User: The target is a Streptomyces hemerythrin domain-containing protein: MAHTMFQREFGLMPALVRGVDPGDQERRRTVAEHIEIVTAPFLKHLHAGDTYLMPKLLQRARPQQHEMIRTAAGHLTQMETVTSDLLAVLGEWRLNGTSGHRLADFLDDLVARVKVHADLMEEHLIPLFDEHITTTEWVEMIGTEAAGMPTRIMPVSFGMMMYEADPALIDGMFAGMPADVRLVLKEVASKAFAAHSTTVHGTAAPPRARAGDQGARRAE

The starting nanobody is: QVQLVESGGGLVQPGGSLRLSCAASGFISLILTVGWYRQAPGKQRELVARFTLPIFEYYADSVKGRFTISGDNAKNTVYLQMNSLKPEDTAVYYCNAQAVSPDDPDRVYDYWGQGTQVTVSS

Folding the sequences together gives this model.
């Protein structure tokens, strides 16, 4: 769920950056802010995976699965490094408009890394997480991520995540929340995402990361 | 407009218990975070306990295991159950909520109650 959201948003970013006209400070600021909104939760997600989940998985999984888990953990470490370097370049671009080409190149590299990692997760790691990571541990990890999130970006962040997600999965994750609260959350999140996406991408319905690709892949 | 009203403060002996209530009133909003801060005379206001959507609870180390945050969604009320109270818990306790309206989802509003005094004294 979160990986699909990151794949979509990061995948759209290189073109966003390359499309900013020289001298258009307002557009540069809008695009830079969008990248920061996606990247901050992404770094927290990577860090939580690397420091909380992967060690638990290594401790609990069978030895023949360890090499694959270490490969996935290596992806997280590498993506943390690339993302940190990207944020430095983003700061330069936001401040003075320089290094936009470098920023777009970092984003291209990150997009490729996210795809490789997501494919490994979907093909091999999800069953291991389902088997070895408890609901309580998932809640603890997500709570740690949420504790560092500025509340002002929470509506858009929920909207970005829910835009890609299976509605049944969303309902399951929030089943403990009162139904009236869930309904208001869905309305707030949907409106926040639609407005933000229209400003950033020119549409409330940007291309989805996987819906069309999954159908095409099964035809093979 | 959301208004927060605290109640339940008072004077209690060490080891005693109090339950603070914070009732929200006004137009329908989505509460993103709600919690309790406290401020003792001459000290900075500090976060005591906070609930963050959808299910996350935070407690300051000084109150863990003694204080519990909970809610009643039907009454738009949040509670702070304070057990095993100590003289160092003496402070004015403030309710805080951060909320967003479906009509303006880009804007998060920050609401504070007026505070309720808790005094723990022999």
């Amino acid at each position: 769920m979160a990986h699909t959201m990151f794949q979509r948003e990061f995948g759209l970013m290189p073109a966003l950056v390359r499309g900013v006209d020289p001298g258009d400070q307002e557009r540069r600021r809008t695009v830079a802010e969008h990248i920061e909104i996606v990247t901050a939760p992404f770094l927290k997600h990577l860090h939580a995976g690397d420091t909380y989940l992967m060690p638990k998985l290594l401790q609990r999984a069978r030895p023949q699965q360890h090499e694959m888990i270490r490969t996935a953990a290596g992806h997280l470490t590498q993506m943390e490094t690339v993302t940190s370097d990207l944020l430095a370049v983003l700061g330069e671009w936001r401040l003075n408009g320089t290094s936009g080409h470098r920023l777009a190149d970092f984003l291209d590299d990150l997009v490729a890394r996210v795809k490789v990692h997501a494919d490994l997760m979907e093909e091999h790691l999800i069953p291991l997480f389902d088997e070895h990571i408890t609901t309580t541990e998932w809640v603890e990890m997500i709570g740690t991520e949420a504790a560092g999130m500025p509340t002002r970006i929470m509506p858009v962040s929920f909207g970005m995540m829910m835009y890609e997600a299976d509605p049944a999965l969303i309902d399951g994750m929030f089943a403990g929340m009162p139904a009236d609260v869930r309904l208001v959350l869905k309305e707030v999140a949907s409106k926040a995402f639609a407005a933000h996406s229209t400003t950033v991408h020119g549409t409330a319905a940007p291309p989805r990361a996987r819906a069309g690709d999954q159908g095409a892949r099964r035809a093979e | 407009q959301v208004q927060l009203v605290e109640s339940g403060g008072g004077l209690v002996q060490p080891g005693g218990s109090l339950r603070l209530s914070c009732a929200a009133s006004g137009f329908i909003s989505l509460i993103l975070t709600v919690g309790w801060y406290r401020q003792a005379p001459g000290k900075q206001r500090e976060l005591v306990a906070r609930f963050t959507l959808p299910i996350f609870e935070y407690y300051a180390d000084s109150v863990k295991g003694r204080f519990t945050i909970s809610g009643d969604n039907a009454k738009n009320t949040v509670y702070l159950q304070m057990n095993s109270l100590k003289p160092e818990d003496t402070a004015v306790y403030y309710c805080n909520a951060q909320a967003v309206s479906p009509d303006d989802p880009d804007r998060v509003y920050d609401y504070w109650g007026q505070g309720t005094q808790v005094t723990v004294s022999s």

Where do they meet?

Reply: At a largely helical, hydrophobic site. CDR2 lies near target I142, F174 and M177, while CDR1 and CDR3 cover the stretches around T151 and V188. Numbering is sequential along each chain, not an antibody scheme, and every residue mentioned above 122 is the target's, the rest the nanobody's. All structures and outcomes here are computed rather than measured.

User: What does P54G in CDR2 do?

Reply: It is predicted to be beneficial and becomes the working design. Glycine gives up proline's contact with target F174, but L53 takes it over, and T33 and T52 reach M154. A more flexible loop may let neighbors settle.

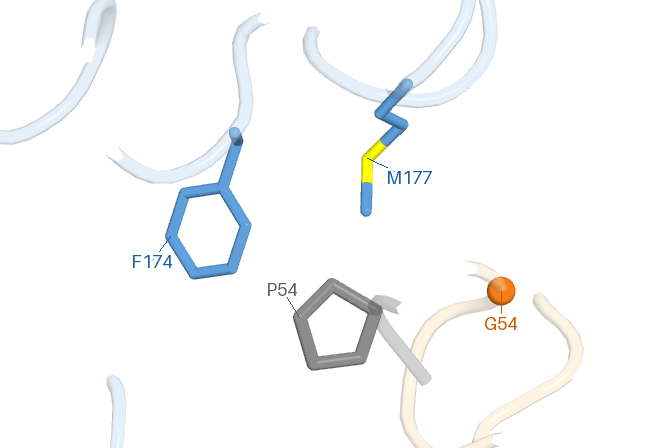
P54G near target F174 and M177, with the old side chain gray, the new orange and target residues blue. Each close-up shows one of several predicted models, with close polar atoms joined by dashes; some don't hold up in repeat predictions, and the text doesn't count them.

User: And F56W, two residues along?

Reply: This substitution is expected to enhance affinity and is kept. Tryptophan retains target I142, M173 and F174 and adds F158, suggesting that the larger ring fills this hydrophobic patch better.

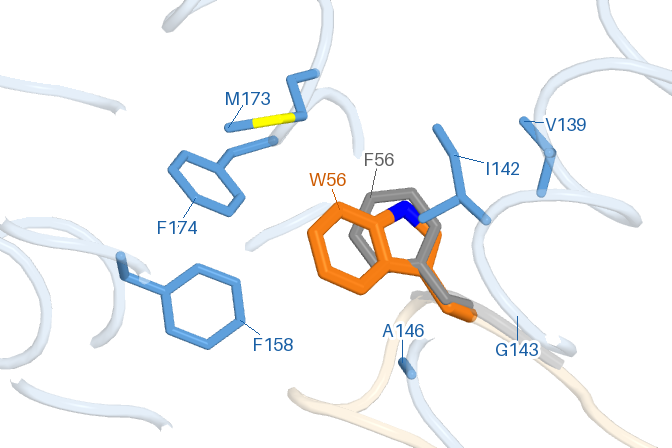
F56W among target I142, F158, M173 and F174.

User: What about L53M and I55L with P102L in CDR3?

Reply: The variant is predicted to be deleterious and is dropped. M53 keeps the same partners, L55 trades target M177 for G176, and L102 loses V184 and a backbone hydrogen bond to K191. No single substitution can be blamed.

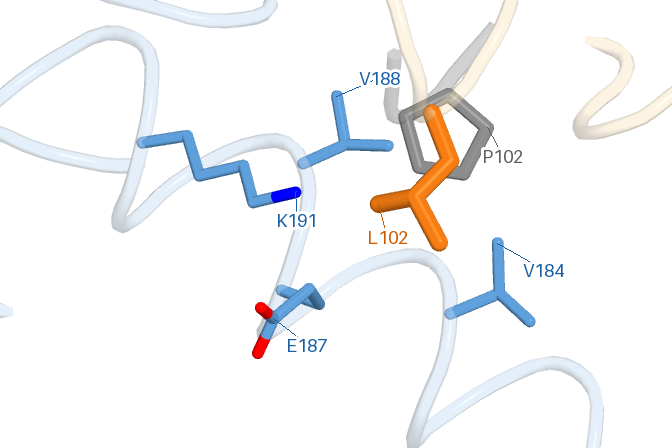
P102L beside target V184, E187, V188 and K191.

User: How does I55A fare?

Reply: It is predicted to destabilize the complex greatly, so isoleucine stays. I55 rests against target F174 and M177, whereas alanine only grazes G176 and M177, probably too short to support this loop.

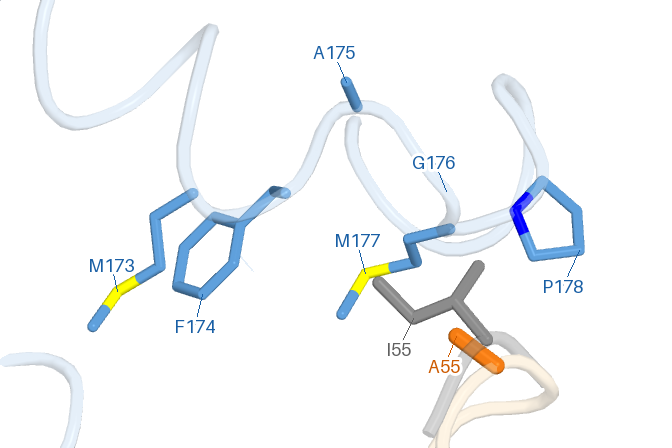
I55A beside target F174, G176 and M177.

User: Suppose L32F in CDR1 comes with L53P and Y58N?

Reply: Affinity is expected to fall sharply, and the working design stands. The nanobody shifts position. F32 exchanges target P155 for M154 and L185, P53 loses F158 and L185, and N58 loses T144. Proline may distort CDR2, though its effect is not isolated.

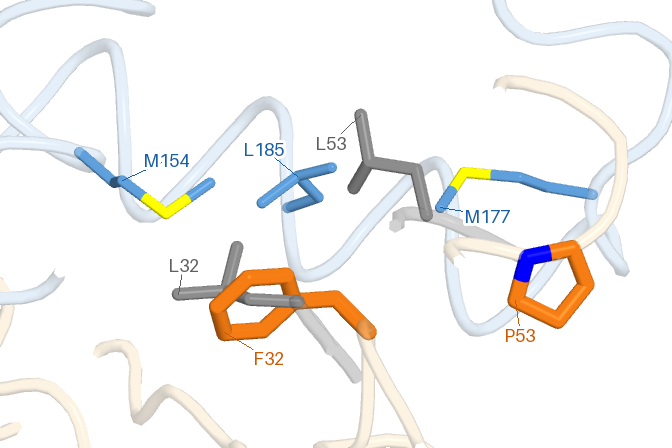
L32F and L53P near target M154, M177 and L185, with the old binder laid onto the new pose.

User: What happens with L30Y in CDR1?

Reply: It is predicted to be strongly deleterious and is discarded. Leucine nestles against target V184, L185 and V188; tyrosine keeps only V184, and I55 and W56 lose F174. The ring may be too bulky for this helix face.

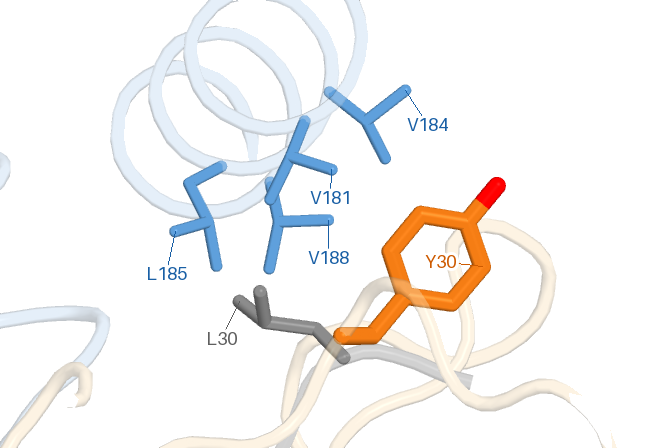
L30Y against target V184, L185 and V188.

User: And T33V, T52V and E57K together?

Reply: They are predicted to stabilize the complex, and all enter the working design. Both valines keep target M154, with V33 adding T151 and V52 losing A146, while position 57 remains peripheral. Nanobody R50 gains hydrogen bonds to T151 and the M149 backbone. Replacing hydroxyls with methyls plausibly suits the methionine, but the credit belongs to the group.

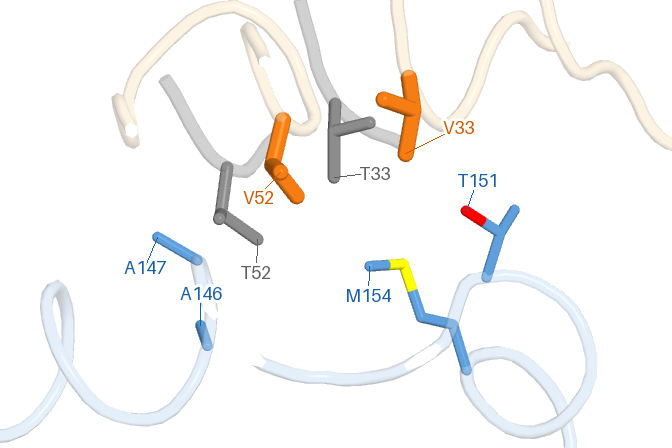
T52V and T33V near target A146, T151 and M154.

User: What of L32F, V33L and P102Y?

Reply: A large loss of affinity is predicted, so none is kept. F32 reaches more hydrophobic residues and Y102 hydrogen-bonds to target E187, but L33 loses T151, and R50 loses its bonds to M149 and T151. The added bulk may displace that polar anchor.

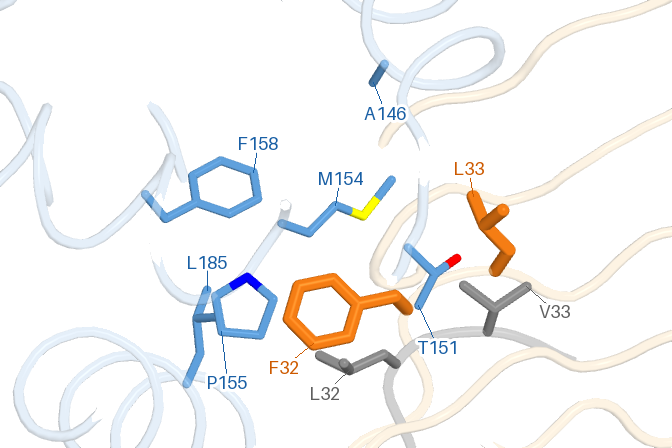
L32F and V33L among target T151, M154, P155, F158 and L185.

User: Does V100I in CDR3 change anything?

Reply: It is expected to reduce affinity, and valine remains. Valine sits against target V188, which isoleucine merely brushes, and P102 and P105 lose their hold on K191. The extra carbon may nudge CDR3 out of place.

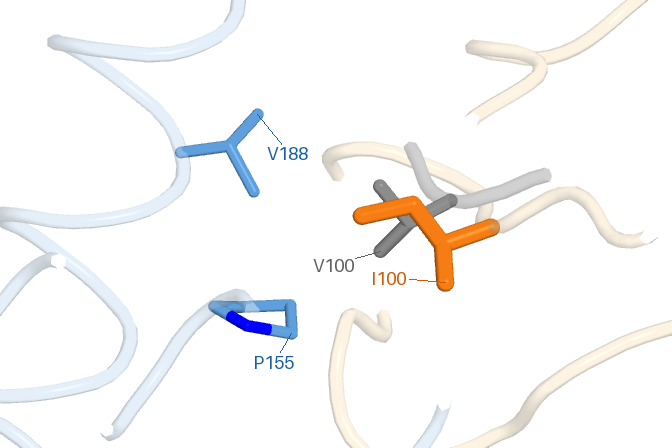
V100I near target P155 and V188.

User: What about L30S?

Reply: It is predicted to be neutral, leaving the working design unchanged. Serine loses target L185 and scarcely reaches V184, while L53 gains V181 and V100 gains P155. Those gains may offset the loss.

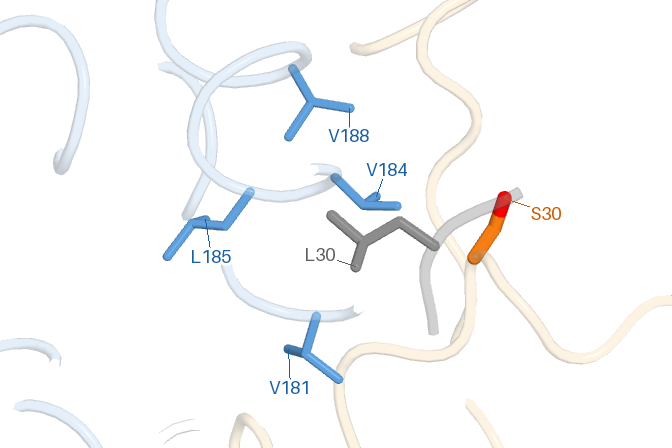
L30S beside target V181, V184 and L185.

User: And L53N?

Reply: Destabilization is predicted, so leucine is retained. It spans target F158, M177 and L185, whereas asparagine keeps only M177. A polar amide probably suits this oily patch poorly.

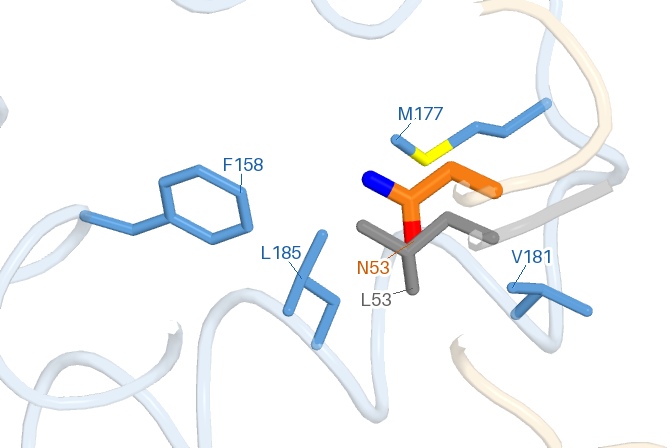
L53N among target F158, M177 and L185.

User: How do V100L and S101A do?

Reply: The pair is predicted to be deleterious and is set aside. L100 still meets target V188, A101 loses serine's faint contact with it, and L30 and L32 lose L185 and P155 respectively. The local contacts do not clearly explain the result.

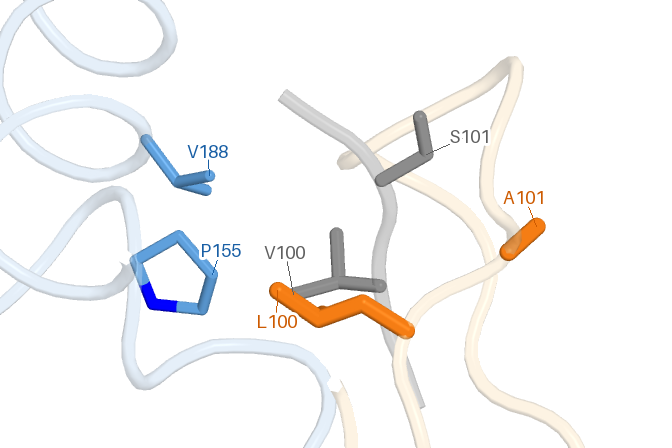
V100L and S101A near target P155 and V188.

User: What follows from V33G?

Reply: Predicted affinity drops steeply, and valine stays. Glycine abandons target T151 and M154, and R50 loses its hydrogen bonds to A147, M149 and T151. Valine may both cover the surface and brace the arginine.

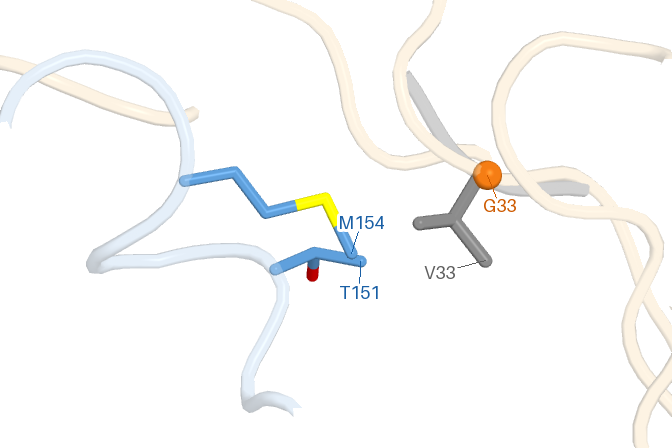
V33G beside target T151 and M154.

User: What about I55Q with P102V?

Reply: This variant is expected to enhance affinity and becomes the working design. Q55 keeps target G176 and M177, adds F174, and hydrogen-bonds to the M173 and M177 backbone. V102 keeps E187 and V188, and leans on K191 in place of the backbone hydrogen bond. An amide plausibly suits the exposed loop backbone, though either substitution could be responsible.

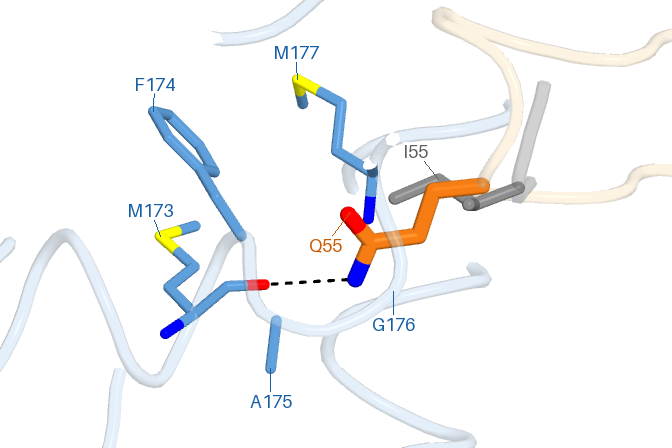
I55Q along the target stretch from M173 to M177.

User: And R50G in CDR2?

Reply: It is predicted to be highly destabilizing and is rejected. Arginine hydrogen-bonds to target T151 and the backbone of A147 and M149, while glycine makes no lasting contact. That supports reading R50 as an anchor.

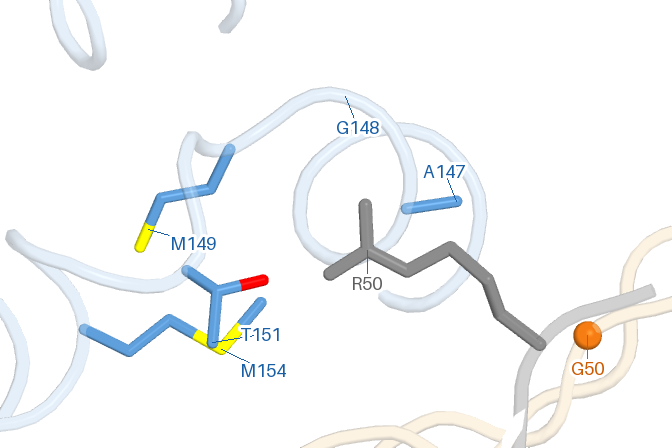
R50G near target A147, M149 and T151.

User: How about S29T with Q98E?

Reply: Together they are expected to reduce affinity, and neither is adopted. Position 29 still skims target V184, and E98 preserves glutamine's hydrogen bond to T151. Elsewhere, L30 and L53 lose V181, and Q55 no longer rests on M177. A charge at the interface may be costly, but the cause is unresolved.

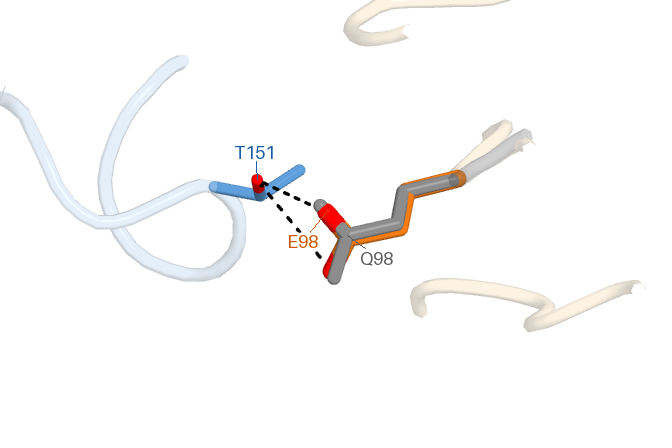
Q98E beside target T151.

User: Which design is best overall?

Reply: The one carrying T33V, T52V, P54G, I55Q, F56W, E57K and P102V. It is predicted to form a far more stable complex than the start, with a confidently modelled interface. Its sequence is: QVQLVESGGGLVQPGGSLRLSCAASGFISLILVVGWYRQAPGKQRELVARFVLGQWKYYADSVKGRFTISGDNAKNTVYLQMNSLKPEDTAVYYCNAQAVSVDDPDRVYDYWGQGTQVTVSS

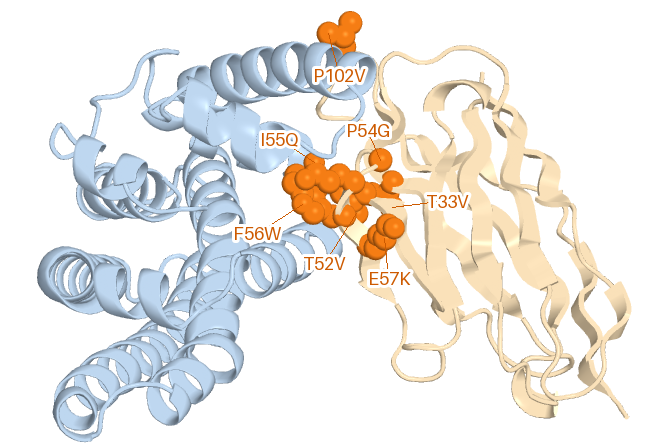
The final complex, with the target pale blue, the binder pale orange and side chains that differ from the start as orange spheres.

User: What does this target want from a binder?

Reply: The predictions favor a hydrophobic center edged with hydrogen bonds. Nanobody L53 and a large aromatic at 56 cover target F158 and M177, with glycine at 54 in the loop between them. R50 bonds to target backbone and T151, beside a compact valine at 33. Valine at 100 suits target V188. V52, Q55, K57 and V102 appear in favored combinations, without individual evidence.

The predictions disfavor stripping the side chain from 33 or 50, alanine at 55, asparagine at 53, and larger residues at 100. Position 30 tolerates serine but not tyrosine. Extra hydrophobic contact is no guarantee, since both variants containing F32 fare much worse, so judge each substitution by what its neighbors lose as well as by what it gains.